Reading an antibody interface on a peptidylprolyl isomerase, mutation by mutation

A histidine on a loop beside an aromatic pocket is the most distinctive residue of this site. The target was a mammalian peptidylprolyl isomerase, and the binder was an antibody Fv. Every structure and outcome here came from computation, so the verdicts reflect predicted interface quality and not measured affinity.

Target sequence: MGVQVETISPGDGRTFPKRGQTCVVHYTGMLEDGKKFDSSRDRNKPFKFMLGKQEVIRGWEEGVAQMSVGQRAKLTISPDYAYGATGHPGIIPPNATLVFDVELLKLE

Starting Fv: VH: QVQLVQSGAEVKKPGASVKVSCKASGYDFTNATDHWVRQAPGQGLEWMGYIVLKSGETKYNEKFRGKATMTSDTSASTAYMELSSLRSDDTAVYYCARVYLLLPESYYWGQGTTVTVSS VL: DIVMTQSPSTLSASVGDRVTITCKASQDIIKEVAWYQQKPGKAPKLLISDATFLLSGVPSRFSGSGSGTEFTLTISSLQPDDFATYFCQQYLNGRLTFGQGTKLEIK

Here is the predicted structure of the unmutated complex.
Amino acid sequence: MGVQVETISPGDGRTFPKRGQTCVVHYTGMLEDGKKFDSSRDRNKPFKFMLGKQEVIRGWEEGVAQMSVGQRAKLTISPDYAYGATGHPGIIPPNATLVFDVELLKLE
Amino acid sequence: QVQLVQSGAEVKKPGASVKVSCKASGYDFTNATDHWVRQAPGQGLEWMGYIVLKSGETKYNEKFRGKATMTSDTSASTAYMELSSLRSDDTAVYYCARVYLLLPESYYWGQGTTVTVSS
Amino acid sequence: DIVMTQSPSTLSASVGDRVTITCKASQDIIKEVAWYQQKPGKAPKLLISDATFLLSGVPSRFSGSGSGTEFTLTISSLQPDDFATYFCQQYLNGRLTFGQGTKLEIK
């Protein structure tokens, strides 16, 4: 339902992103069957986005907000919090559940 | 903030070819689908097709199959569209409209490239 | 292809008016509809996605409604900056189709 956050490695447990802060993350995105479709780790370049500004899909807005700095987590995101019935042609099929391995590196 | 910059206006004679480019500036993601849309003078918007930048996979509106050829340069975050055998009714503004992975269902539009075909 | 039929083609209105533009899809497209504003010489500007989702930075006087096959764009109190051409667009199956446009003119 929406986004499920499962801890892979704990963060500091106290420093959480607030609206307006820039989250700096590494991620690997996969389809439900484990097929990778994107990774900032493959580019060796962290991804940055500002929380609460609709800069990312809803599953990330809600999922990363639950993570503390240093945490690595598995986000399981339902289609309605991702790309819905349209998907992303050629990359994400319609009605796909997505799995992200996300590490919150820092806030800026 | 992704901005798409298209190549400049072109004036061509019938029978010539033209290649329009659409390059992202700022943050560079290779995982995007780039749509091409044209607008003839005084007309509405007409979808021509898309290309997936990373894979090169294309899908064409049947009307433009054989007229348009879409390619990509993934390392430069650039999509290209080549129009062949130009005719006067190919005169239009050509837009790229790009959807990036992770970003909300939102199309980023280039500024448009005017192609004028006149004898 | 999914045909988007937009009405009216031209709409004359005054500042302060409430205006409504309608799009009908030839088949059920759920809520996979966007609305655009276009001014002469400019690229289309996205106003609304998912039929009702107002993009950040778009004035709250703009709203969208509908699902399935019938969709509306409403401007609750028309401002001088709103005189433009408006398009609906479906994106359900990766093939984009557009309504023919509605030219909103000052009365």

The prefixes H: and L: mark the antibody's heavy and light chains, each numbered sequentially and not by an antibody scheme. Unprefixed residues, including that histidine, H88, belong to the target. In the starting model, CDR-H3 placed H:L101 and H:L102 in the pocket, while neighboring loops met the target from A85 to I91 and around D38, R43 and F47. Each step was built on and compared with the best design so far, called the template.

Step 1 changed Y to V at position H:100 in CDR-H3, where the tyrosine only grazed H88. The variant was about as likely to bind, by the model, and the template was kept. Valine grazed H88 too, with a few contacts shifting elsewhere, so the ring probably contributed little.

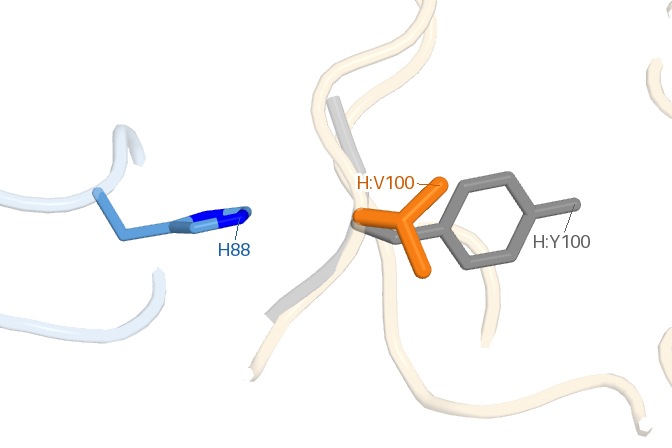
Y to V at position H:100 near H88, with the old side chain gray, the new one orange and the target's residues blue. Here and below, any dashes link polar atoms that lie close in one sampled model; the text goes by what most predictions agree on, which may be fewer bonds.

Step 2 combined F to S at position H:29 in CDR-H1 with E to Y at position L:32 in CDR-L1. The phenylalanine had rested against R43 and F47, and the glutamate had hydrogen bonded to T86. The calculation favored the pair, which became the template. H:S29 bonded to R43 through its backbone, H:T30 settled against F47, and L:Y32 lay over A85 and T86. A ring may cover those small, uncharged residues better than a carboxylate, but neither mutation was tested alone.

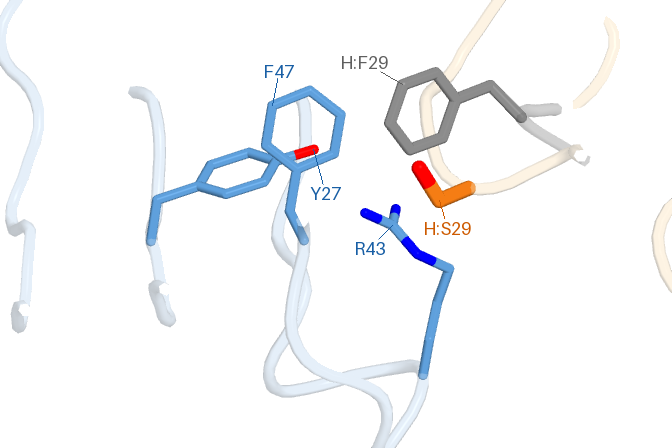
F to S at position H:29, with target residues Y27, R43 and F47.

Step 3 made T to Y at position H:33 in CDR-H1. The threonine had hydrogen bonded to H88 and the P89 backbone while leaning on that proline. By the model, this variant was far less likely to bind, and it was dropped. No reliable placement on the target emerged. The likely cause was a large ring in a space suited to a short polar side chain.

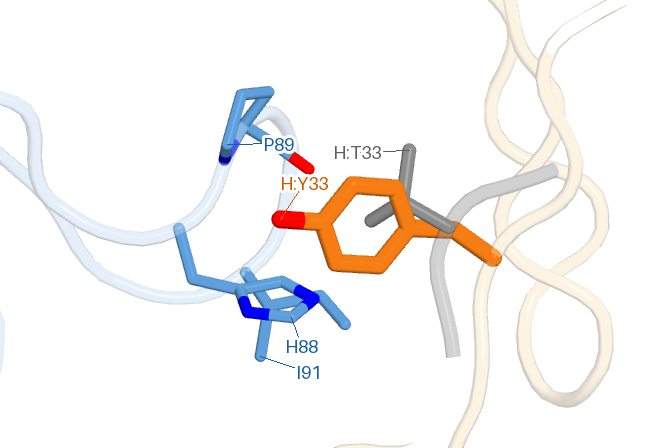
T to Y at position H:33, overlaid on the template's pose, with H88, P89 and I91.

Step 4 paired S to F at position H:29 with L to V at position H:53 in CDR-H2. The serine's backbone had bonded to R43, and the leucine had no consistent target contact. The calculation disfavored the combination. Neither new residue held a contact, and H:T30 left F47 while H:N31 lost its backbone bond to D38. CDR-H1 may have sat less snugly, though either mutation could have been responsible.

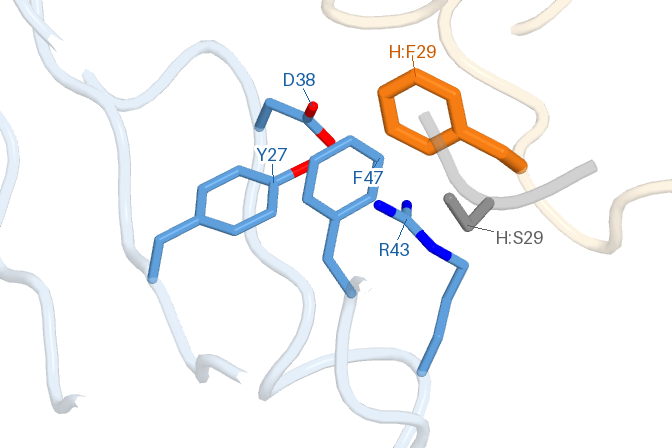
S to F at position H:29, with target residues Y27, D38, R43 and F47.

Step 5 changed V to M at position H:52, a CDR-H2 residue nestled against G90 and I91. This was strongly disfavored by the calculation, which could not place the antibody with confidence. Glycine lets a partner come very close to the target's backbone, so the longer methionine probably lacked room despite being hydrophobic like valine.

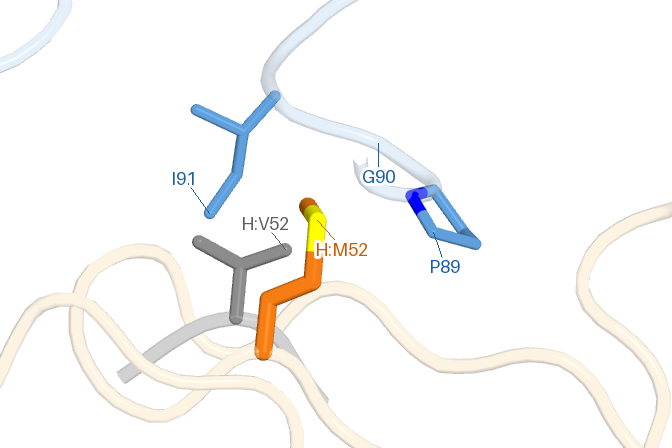
V to M at position H:52, beside P89, G90 and I91.

Step 6 tried A to R at position H:32 in CDR-H1, where alanine lightly brushed H88 and I91. Binding became much less likely, by the model. There was no trustworthy complex to inspect, but a long, charged side chain plausibly could not fit there. A lightly contacting residue does not necessarily have free space around it.

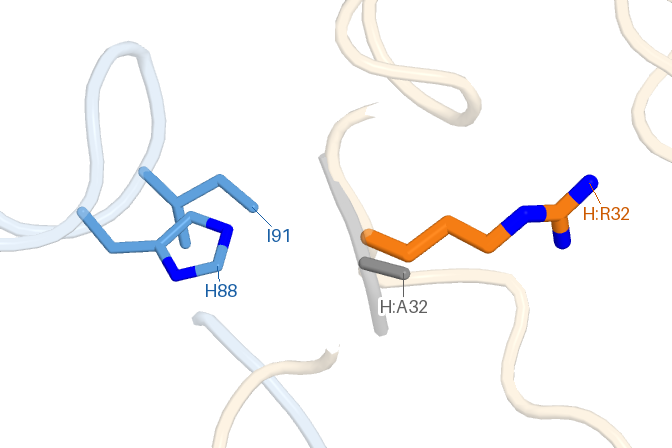
A to R at position H:32, beside H88 and I91.

Step 7 joined S to A at position H:29 with Y to G at position L:32. The serine had its backbone bond to R43, and the tyrosine covered A85 and T86. The pair was disfavored by the calculation. Alanine only skimmed R43, and glycine made no lasting contact. Both positions gave something up, and either loss could explain the result.

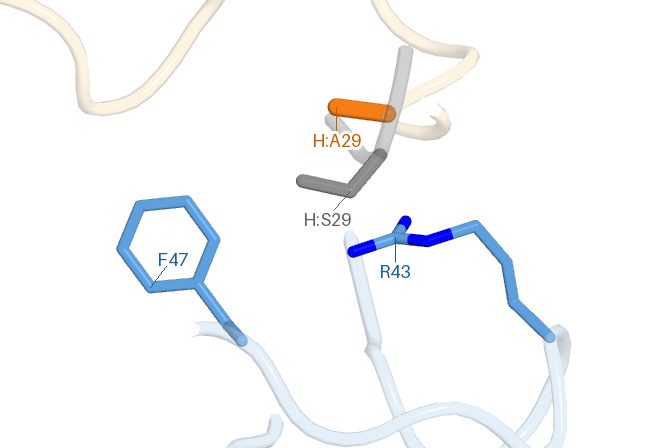
S to A at position H:29, with R43 and F47.

Step 8 combined T to Y at position H:33 with Y to M at position H:50 in CDR-H2. The threonine had bonded to H88 and P89, while H:Y50 lay against P89 and G90 and bonded to the G90 backbone. The model rated this variant far less likely to bind and found no dependable arrangement for it. Tyrosine at H:33 had done the same alone, so the methionine's effect could not be read.

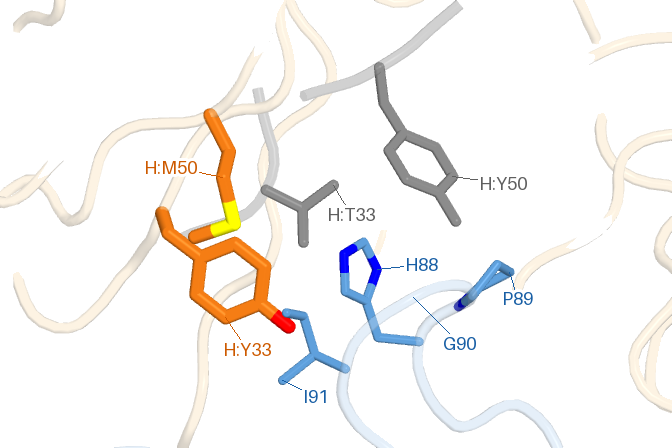
T to Y at position H:33 and Y to M at position H:50, with H88, P89, G90 and I91.

Step 9 reversed a charge in CDR-H2, K to E at position H:54. The lysine had formed a salt bridge with D38 while sitting near the positive R43. The variant was more likely to bind, by the model, and became the template. Glutamate swapped those relationships, bridging to R43 while sitting near the negative D38. R43 may be the better placed partner, but since each version had both attraction and repulsion, the contacts alone did not explain the preference.

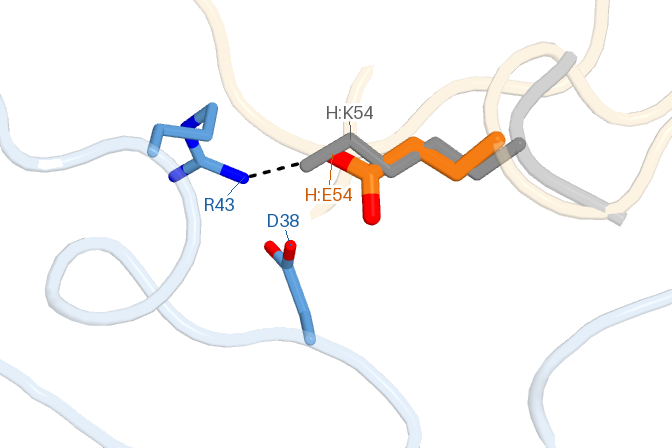
K to E at position H:54, with D38 and R43.

Step 10 made T to F at position H:33, replacing the threonine bonded to H88 and the P89 backbone. The calculation disfavored it heavily, and no credible bound structure resulted. Phenylalanine has nearly the bulk of tyrosine and no hydroxyl, so crowding and lost hydrogen bonding were both plausible causes.

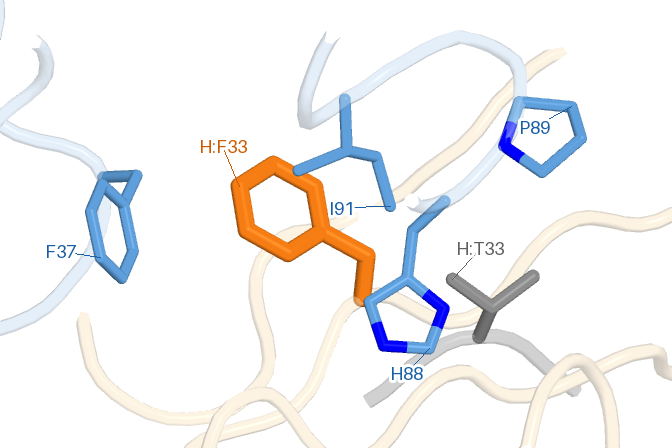
T to F at position H:33, with F37, H88, P89 and I91.

Step 11 changed L to N at position H:101 in CDR-H3. This leucine had been enclosed by F37, D38, Y83, H88, I91 and I92. The result was far less likely to bind, by the model, and its position on the target was uncertain. Asparagine is close to leucine in size, which pointed to polarity as the cause: burying an amide among largely nonpolar groups costs it favorable interactions with water.

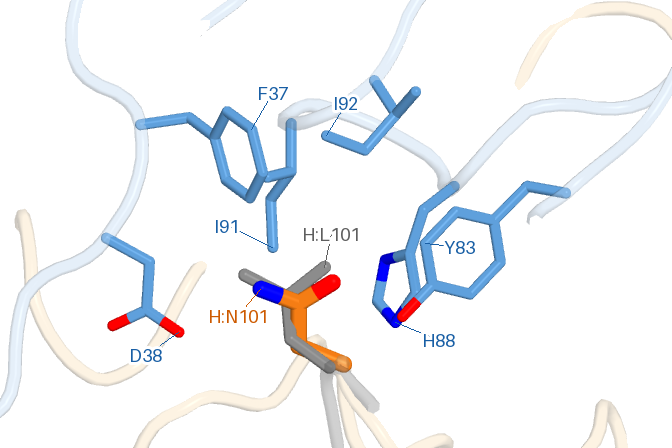
L to N at position H:101, among F37, D38, Y83, H88, I91 and I92.

Step 12 brought together T to Y at position H:30 and T to N at position H:33, both in CDR-H1. The former threonine had touched F47, and the latter had bonded to H88 and P89. The calculation disfavored this variant. H:Y30 lay against R43, and H:N33 kept the P89 backbone bond but touched H88 without bonding to it. H:S29 also lost its bond to R43, and H:N31 lost contacts with D38. The missing H88 bond and a shifted loop were both candidate explanations.

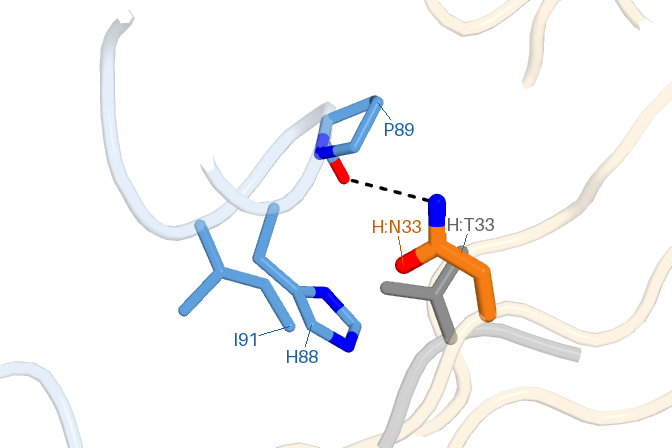
T to N at position H:33, with H88, P89 and I91.

Step 13 changed E to R at position H:105 in CDR-H3, where glutamate had no stable contact with the target. Favored by the calculation, this variant became the template. The arginine only just reached Q54 and E55. Elsewhere, H:L101 gained a backbone bond to Y83, L:Y32 bonded to the A85 backbone and L:F53 met Q54, while some CDR-H1 contacts lapsed. Replacing a negative charge with a positive one near E55 probably helped, since charges interact without close packing.

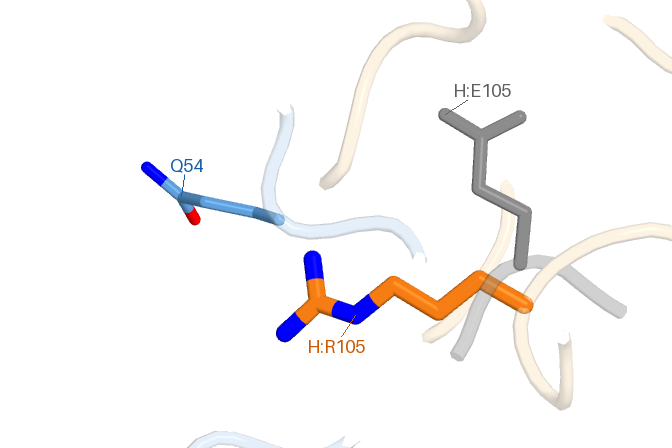
E to R at position H:105, near Q54.

Step 14 paired S to F at position H:29 with V to R at position H:99 in CDR-H3. The serine had bonded to R43 through its backbone and touched K45, and the valine had rested on H88. The model judged the pair more likely to bind, and both mutations entered the template. H:F29 merely brushed R43. H:R99 stayed against H88, bonded to it through its own backbone and also bonded to the G87 backbone, while the backbones of L:Y91 and L:L92 bonded to T86. A fuller hold on this target loop was a plausible reason, although neither mutation was isolated.

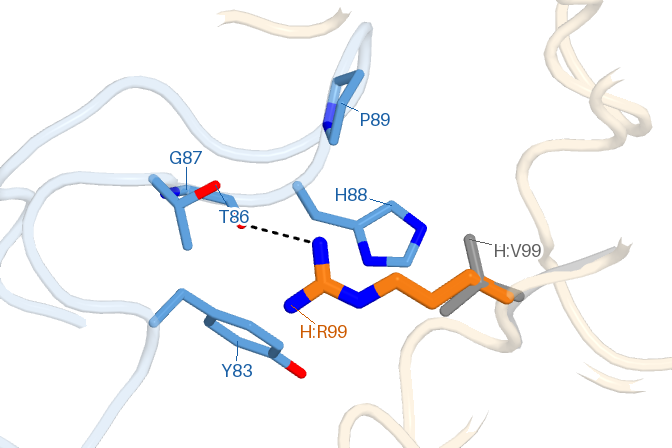
V to R at position H:99, with Y83, T86, G87, H88 and P89.

Step 15 combined T to V at position H:33 with G to V at position L:94 in CDR-L3. The threonine had its bonds to H88 and the P89 backbone, and the glycine scarcely reached P89. This design was less likely to bind, by the model. H:V33 sat against H88 and I91 without those bonds, L:V94 pressed on P89, and losses elsewhere included a salt bridge from H:D28 to K45. Valine is shaped like threonine, so the missing hydroxyl was a reasonable suspect, but the light chain mutation may have contributed.

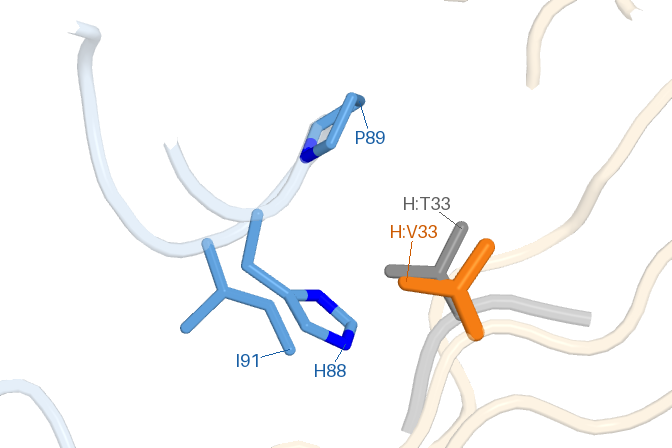
T to V at position H:33, with H88, P89 and I91.

Step 16 made R to V at position H:99 and L to S at position H:103, both in CDR-H3. The arginine had engaged G87 and H88, and the leucine had lain against F47 and E55. The calculation disfavored the pair, and the template stood. Valine kept the H88 contacts but not the G87 bond, and serine traded the leucine's packing for a bond to the E55 backbone. The light chain's backbone bonds to T86 disappeared, as did a bond from H:R105 to Q54. Either a looser hold on the loop or less cover over F47 could have been the cost.

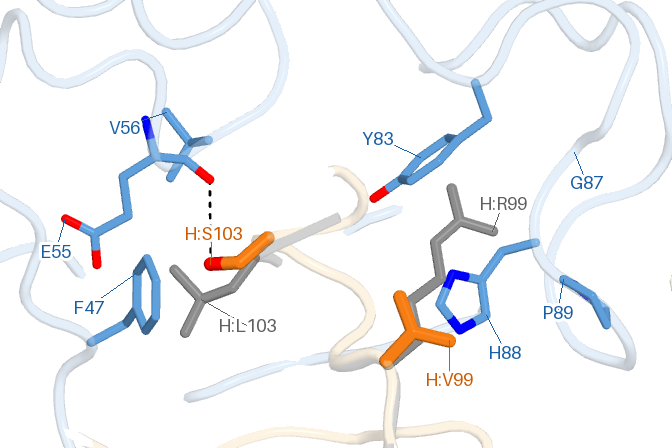
R to V at position H:99 and L to S at position H:103, with target residues including F47, E55, G87 and H88.

The best design overall was the template from step 14, which was far more likely to bind than the start, by the model. It carried E to Y at position L:32, K to E at position H:54, V to R at position H:99 and E to R at position H:105, with H:29 back at its starting phenylalanine. Its interface was predicted with confidence, though real binding remained unknown.

Final Fv: VH: QVQLVQSGAEVKKPGASVKVSCKASGYDFTNATDHWVRQAPGQGLEWMGYIVLESGETKYNEKFRGKATMTSDTSASTAYMELSSLRSDDTAVYYCARRYLLLPRSYYWGQGTTVTVSS VL: DIVMTQSPSTLSASVGDRVTITCKASQDIIKYVAWYQQKPGKAPKLLISDATFLLSGVPSRFSGSGSGTEFTLTISSLQPDDFATYFCQQYLNGRLTFGQGTKLEIK

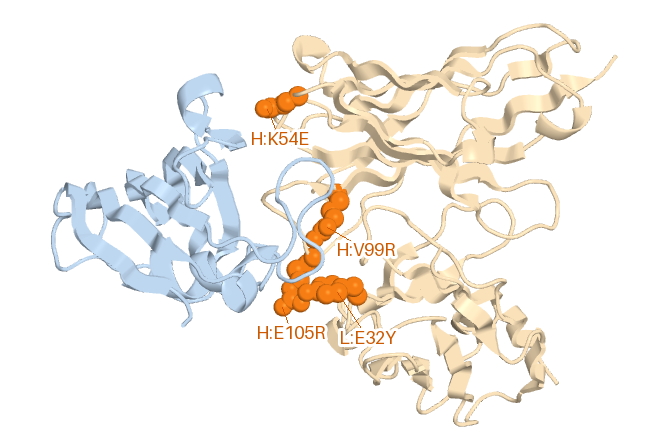
The whole final complex, with the target pale blue, the binder pale orange and side chains that differ from the start as orange spheres.

For this target, the predictions favored a hydrophobic CDR-H3 tip in the pocket: H:L101 among F37, Y83 and I91, H:L102 against the target's Y27, F47 and W60, and H:L103 and H:P104 alongside. Of these, only H:101 was tested alone. Along the H88 loop, the favored designs had a small hydrogen bonding threonine at H:33, a compact valine at H:52 and a tyrosine at H:50 on P89. Arginine at H:99 and tyrosine at L:32 extended that hold, though the evidence for them came from paired mutations. At the rim, the calculation preferred a negative charge at H:54 near R43 and a positive one at H:105 near E55.

The clearest things to avoid, by the model, were aromatic rings at H:33, methionine at H:52, arginine at H:32 and a polar amide at H:101.